Side-chain replacements in a minibinder against a bacterial phosphatase-domain protein

The target is a bacterial phosphotyrosine protein phosphatase I domain-containing protein.

Target sequence: MNILFLCTSNIQRSKTAEELFRAANNNHQYKSAGLSEKYVSKANSTLCTVEMLQWADQVYVFEKQHIERIQKHTGDVYLPKISNLDISDDYQYFERDLILLLLERIKLT

Starting binder sequence: SLKARYVEAAKARGVSPGGIKVLRILLARAKNEEEVEEYAETFKDVLRQRRRRLRQEAGLPEDADDDVDGVLDLN

Predicted starting complex, target first:
Amino acid sequence: MNILFLCTSNIQRSKTAEELFRAANNNHQYKSAGLSEKYVSKANSTLCTVEMLQWADQVYVFEKQHIERIQKHTGDVYLPKISNLDISDDYQYFERDLILLLLERIKLT
Amino acid sequence: SLKARYVEAAKARGVSPGGIKVLRILLARAKNEEEVEEYAETFKDVLRQRRRRLRQEAGLPEDADDDVDGVLDLN
């Protein structure tokens, strides 16, 4: 499957998820990106594109506001493949508690 | 160092290059030996999830024993 992780800036939550699951479950393809052009540009990370949303079979976001940002940009086209992990922006890159939440809430085969 | 010993132990036990990258990232965050041990346990949880997935794909019992605990054995 093609799996896309999206958060605001693509520094901490989505980047951690991509790298963690690429190592832990390597029979899928993983990408991550940020939804805010401002924060993505400041971080020199990857901005989410429509091509990435089309590429994905499954999209994971971390807050309801992320779903709202996607809807604002592209309407409802991609909503059926989006799941919200409900993980707040309180964690640093590869922080232990973030890793444990990701492993608990993402059940990939 | 303790971090380096854990990396070499994992390599000797066949942990993939991707797994070694995750282990190095986790251990790099550790500020002392107590945190090194905590991140080593977290890495074993990553491996347990991977091995559970592989058993499910092969049709094996999910509760089959895995010796993930020995992956970072320094002896």

All structures and binding changes here are computed predictions, not measurements.

1. Does the binder attach better after changing its arginine 50 to phenylalanine and glutamine 56 to arginine? Prediction: Yes, far better, and this becomes the current lead. The starting design has no reliable placement on the target. Now Phe50, in helix 3, rests on target Ala24, while Arg56 makes no lasting contact. A nonpolar ring plausibly suits that spot, but this round cannot separate the two replacements.

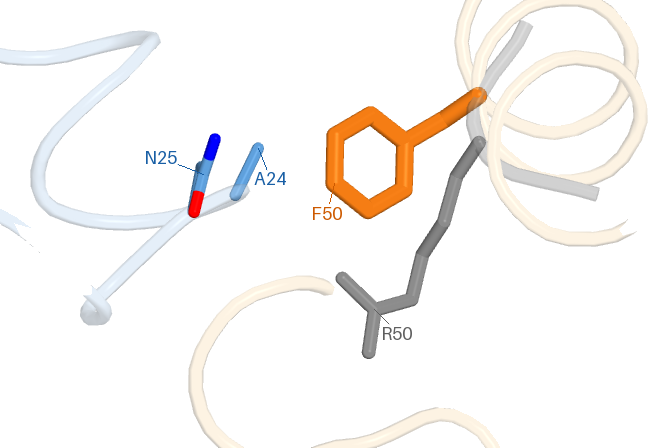
Arginine 50 (old side chain, gray) to phenylalanine (new, orange) near target Ala24 and Asn25 (blue), with the old binder overlaid on the new pose. The close-ups each come from a single predicted structure, whose polar contacts are dashed; the text goes by what most predictions agree on, which may be fewer bonds.

2. How does changing threonine 42 to glutamine alter the interaction? Prediction: It is greatly diminished, and the lead stays. Thr42, in helix 3, lies against target Arg96; with glutamine, the binder cannot be placed reliably. The longer side chain may fit poorly.

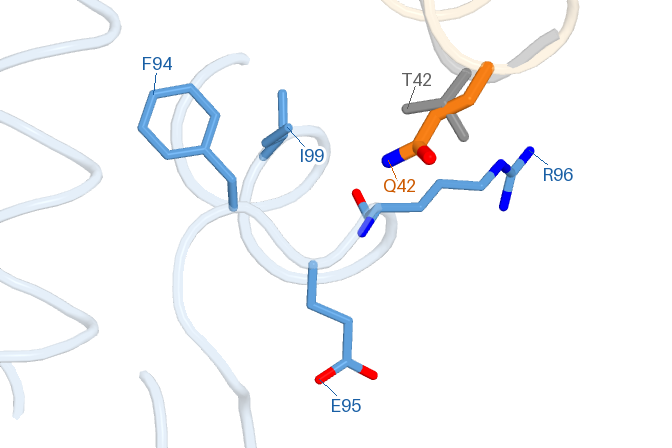
Threonine 42 to glutamine, with target Phe94, Glu95, Arg96 and Ile99.

3. Is the threonine 42 to tryptophan variant worse at binding than the current lead? Prediction: Yes, far worse, so it is dropped. Threonine's fit against target Arg96 again gives way to an uncertain complex, suggesting little room for a bulky ring.

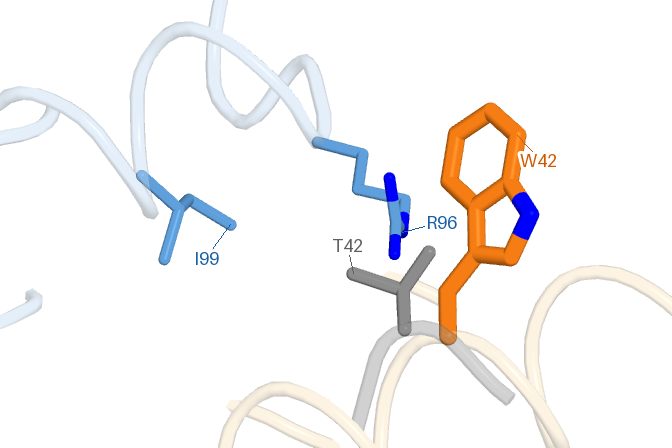
Threonine 42 to tryptophan, with target Arg96 and Ile99.

4. Should valine 46 to lysine be a priority when choosing binders to make? Prediction: No, binding falls sharply. Val46, in helix 3, meets target Ile99, whereas the lysine variant has no dependable binding position. Burying a charge against this hydrophobic surface is probably costly.

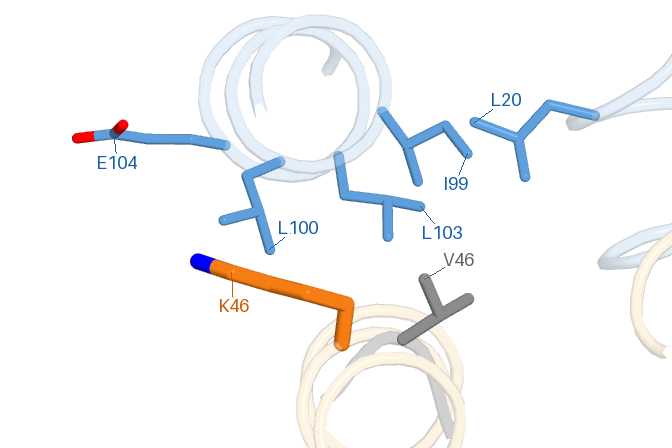
Valine 46 to lysine, with target Leu20, Ile99, Leu100 and Leu103.

5. Does the binder attach better with valine 22 to phenylalanine and arginine 53 to proline? Prediction: No, far less well, and neither is kept. In the lead, Val22 in helix 2 grazes target Leu20 and Ala23, and Arg53 hydrogen-bonds to the target backbone at Leu103, Ile106 and Leu108. The variant's placement is uncertain. Proline may disrupt helix 3, phenylalanine may crowd the interface, or both.

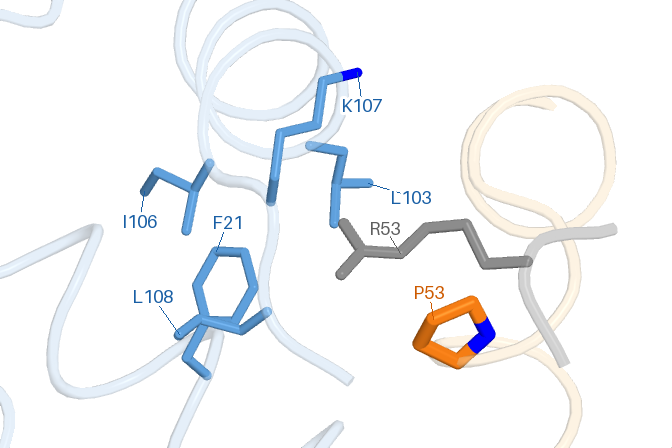
Arginine 53 to proline, overlaid on the earlier pose, with target Phe21, Leu103, Ile106 and Leu108.

6. What does arginine 53 to leucine do to the interaction? Prediction: It is enhanced, giving a new lead. Leu53 trades arginine's hydrogen bonds for packing against target Phe21 and Asn25. Binder Phe50 gains target Leu20 and Leu103, and Val22 takes over from Leu26 at target Phe94, though Glu57 leaves target Thr109. Better hydrophobic packing seems to outweigh the lost bonds.

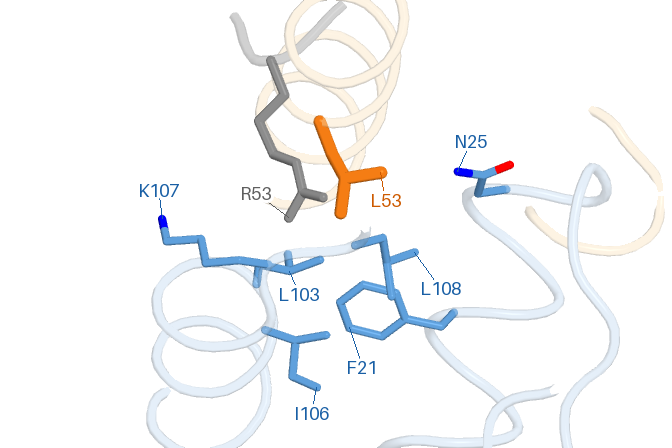
Arginine 53 to leucine, with target Phe21, Asn25, Leu103, Ile106 and Leu108.

7. Does glutamate 57 to histidine make a worse binder than the current lead? Prediction: Yes, much worse. Glu57, in helix 3, hydrogen-bonds to target Asn25 and His28. Histidine instead touches target Thr109 and bonds to its backbone, while Leu53 and Leu54 lose target Phe21 and Asn25, respectively. The carboxylate may anchor this end of the helix.

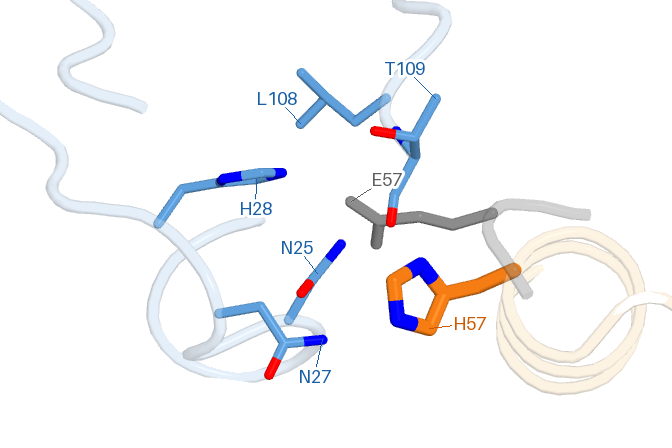
Glutamate 57 to histidine, with target Asn25, His28 and Thr109.

8. Does glutamate 57 to arginine deserve priority? Prediction: No, binding drops steeply. Arginine lies against target Asn27 without glutamate's hydrogen bonds. Binder Leu26 and Arg29 gain contacts, but Val22 loses target Phe94, and Phe50 loses target Leu20 and Leu103. Both rounds at position 57 suggest a preference for an acidic hydrogen-bond acceptor.

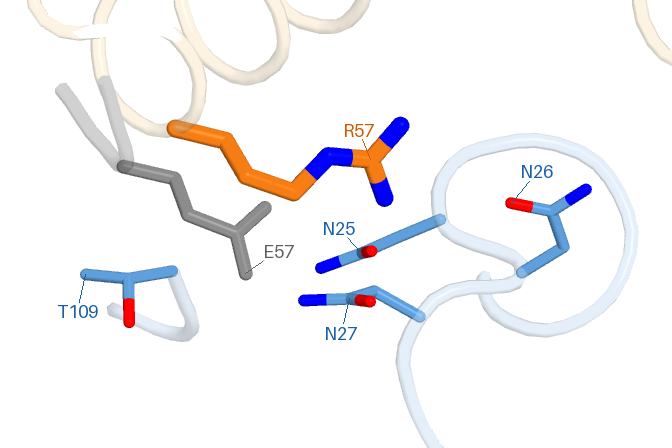
Glutamate 57 to arginine, with target Asn25, Asn27 and Thr109 and the old binder overlaid on the new pose.

9. Is attachment better after threonine 42 to alanine? Prediction: No, it is weaker, so threonine stays. Alanine still touches target Arg96, and binder Leu26 gains target Ile99, so the contacts do not explain the decline. Alanine may simply fill the space less well.

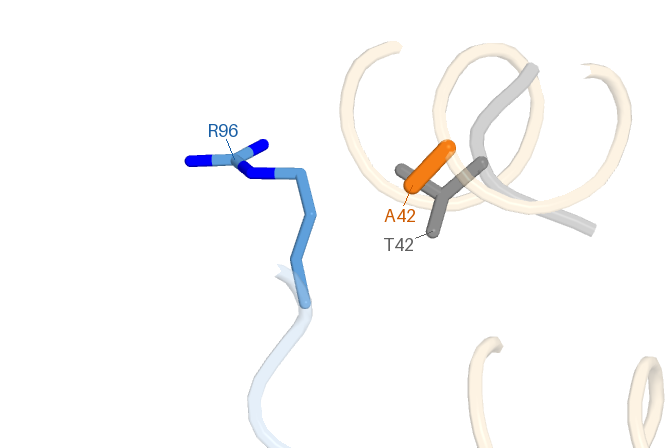
Threonine 42 to alanine, with target Arg96.

10. How does valine 22 to methionine affect the interaction? Prediction: It is greatly diminished. The side chain leaves target Phe94 for target Leu20, Ala23 and Ala24. Binder Arg29 and Val46 gain contacts, but Leu53 loses target Phe21. A longer side chain may disturb how the helices sit, even while touching more residues.

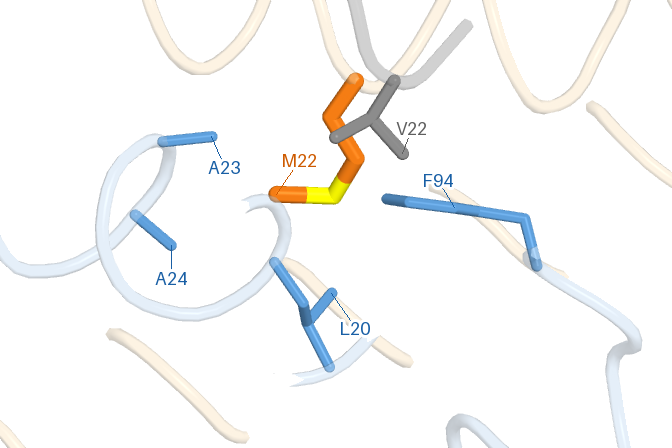
Valine 22 to methionine, with target Leu20, Ala23, Ala24 and Phe94.

11. Is a variant with isoleucine 25 to arginine and leucine 54 to arginine worse than the current lead? Prediction: Yes, it is worse. In helix 2, Arg25 keeps isoleucine's packing with target Tyr93 and Phe94, adding a hydrogen bond to that tyrosine and a salt bridge to target Glu19. In helix 3, Arg54 exchanges contact with target Asn25 for a hydrogen bond to the backbone of target Ala24. The new bonds may not repay the cost of stripping water from the charges, though neither replacement is tested alone.

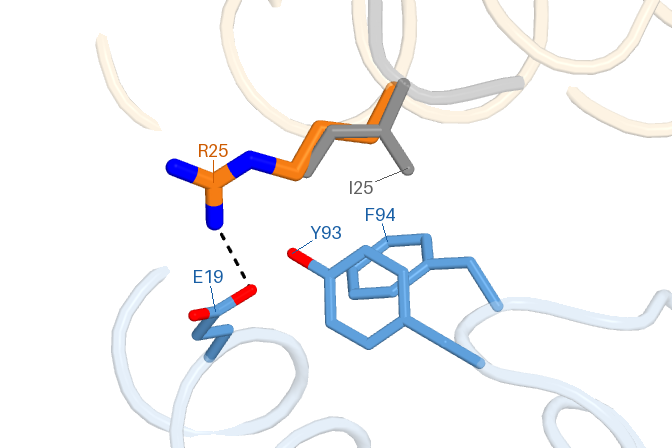
Isoleucine 25 to arginine, with target Glu19, Tyr93 and Phe94.

12. Should phenylalanine 50 to asparagine with leucine 54 to arginine be prioritized? Prediction: No, binding falls heavily. In the lead, Phe50 covers target Leu20, Ala23, Ala24 and Leu103, and Leu54 meets target Asn25. The variant yields no trustworthy arrangement. Losing the ring's hydrophobic contacts is a plausible cause, but Arg54 may contribute.

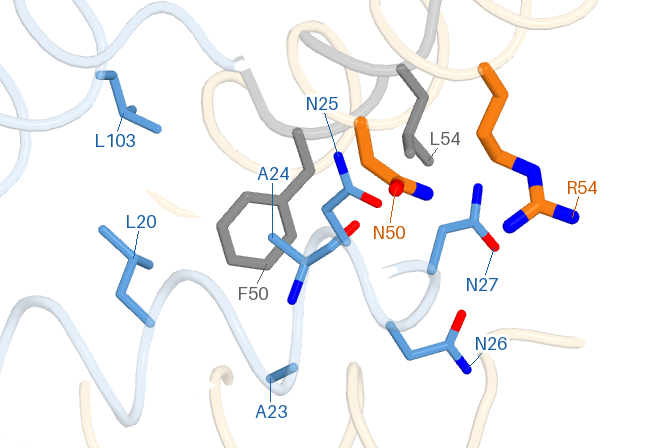
Phenylalanine 50 to asparagine and leucine 54 to arginine, with target Leu20, Ala23, Ala24, Asn25 and Leu103.

13. Do glycine 18 to tyrosine and threonine 42 to aspartate improve attachment? Prediction: No, the binder attaches far less well. Tyr18, in helix 2, presses on target Ala23, which glycine only brushes. Asp42 keeps contact with target Arg96 and adds a salt bridge. However, Leu54 loses target Asn25, and Glu57 loses its hydrogen bond to target His28. These distant losses may outweigh the local gains, and either replacement could be responsible.

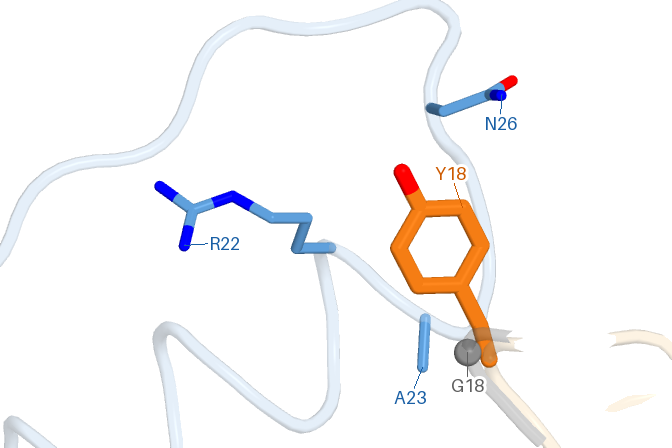
Glycine 18 to tyrosine, with target Arg22, Ala23 and Asn26.

14. How does glutamine 49 to tyrosine alter the interaction? Prediction: It is enhanced, and the variant becomes the lead. Tyr49, in helix 3, keeps glutamine's contact with target Leu103, adds target Phe21 and hydrogen-bonds to the backbone of target Ile106. The binder shifts: Leu26 and Arg29 reach target Phe94, and Tyr39 bonds to the backbone of target Arg96. Binder Asp45 loses its salt bridge to that arginine, while Phe50 and Leu53 lose target Leu103 and Phe21, respectively. Tyrosine seems to suit a hydrophobic patch edged by accessible backbone.

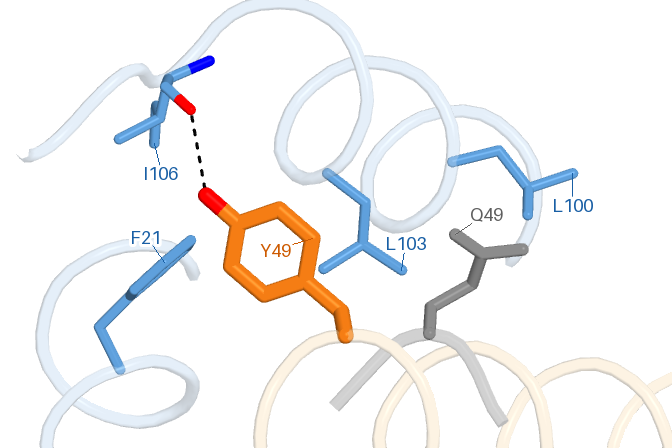
Glutamine 49 to tyrosine, with target Phe21, Leu100, Leu103 and Ile106.

15. Is the arginine 29 to tyrosine variant worse than the current lead? Prediction: Yes, it is worse, so arginine stays. At this helix 2 position, both residues hydrogen-bond to the backbone of target Tyr93 and lie against target Phe94 and Glu95. The cost may arise nearby, where binder Leu26, Tyr39 and Thr42 lose interactions with target Phe94, Arg96 and Ile99, respectively.

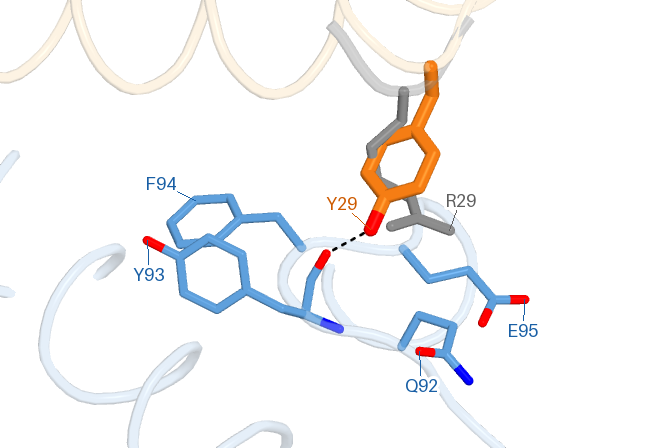
Arginine 29 to tyrosine, with target Gln92, Tyr93, Phe94 and Glu95.

16. Is glycine 19 to methionine with leucine 54 to glutamine worth prioritizing? Prediction: Yes, binding rises greatly, and both are kept. Gly19, in helix 2, only skims target Ala23, whereas methionine covers target Ala23 and Ala24. Gln54 gives up leucine's contact with target Asn26 and has no steady partner. Binder Val46 gains target Leu103, while Val22, Ile25 and Phe50 lose target Phe94, Tyr93 and Ala23, respectively. Covering the alanines may help, as may a polar residue at 54; their effects are not separated.

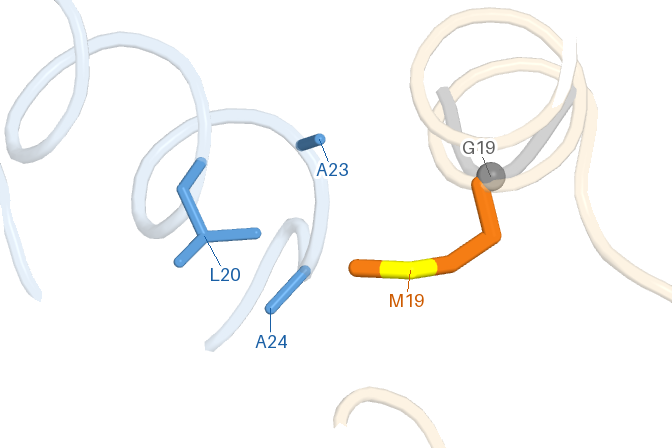
Glycine 19 to methionine, with target Leu20, Ala23 and Ala24.

The best design overall comes from round 16 and carries Met19, Tyr49, Phe50, Leu53, Gln54 and Arg56. Its interface is modelled with confidence, and its predicted binding is far better than that of the start.

Final binder sequence: SLKARYVEAAKARGVSPGMIKVLRILLARAKNEEEVEEYAETFKDVLRYFRRLQRREAGLPEDADDDVDGVLDLN

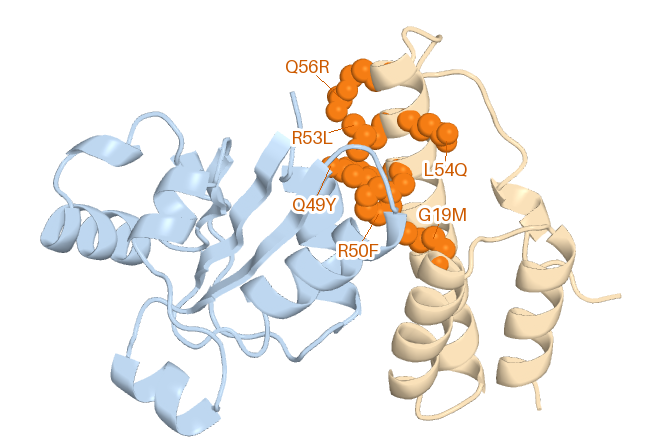
The final complex, with the target pale blue, the binder pale orange and side chains that differ from the start as orange spheres.

Against this target, the predictions favor a hydrophobic face on helix 3, where binder Val46, Tyr49, Phe50 and Leu53 cover target Leu20, Phe21, Ala24, Leu103 and Leu108, and the tyrosine also bonds to backbone. On helix 2, they favor a compact Val22 beside target Leu20, with nonpolar Ile25 and Leu26 against target Phe94. Met19 over target Ala23 and Ala24 is favored in combination with Gln54.

Around this core, the predictions favor particular polar partners: Thr42 at target Arg96, flanked by binder Glu38 and Tyr39; Arg29 at the backbone of target Tyr93; and Glu57 at target His28. They disfavor lysine at 46, methionine at 22, tyrosine at 29, histidine or arginine at 57, and every tested departure from threonine at 42. Proline at 53 and asparagine at 50 are suspect, though tested only alongside other replacements. An extra salt bridge is no guarantee, since both variants that add one are predicted to bind less well.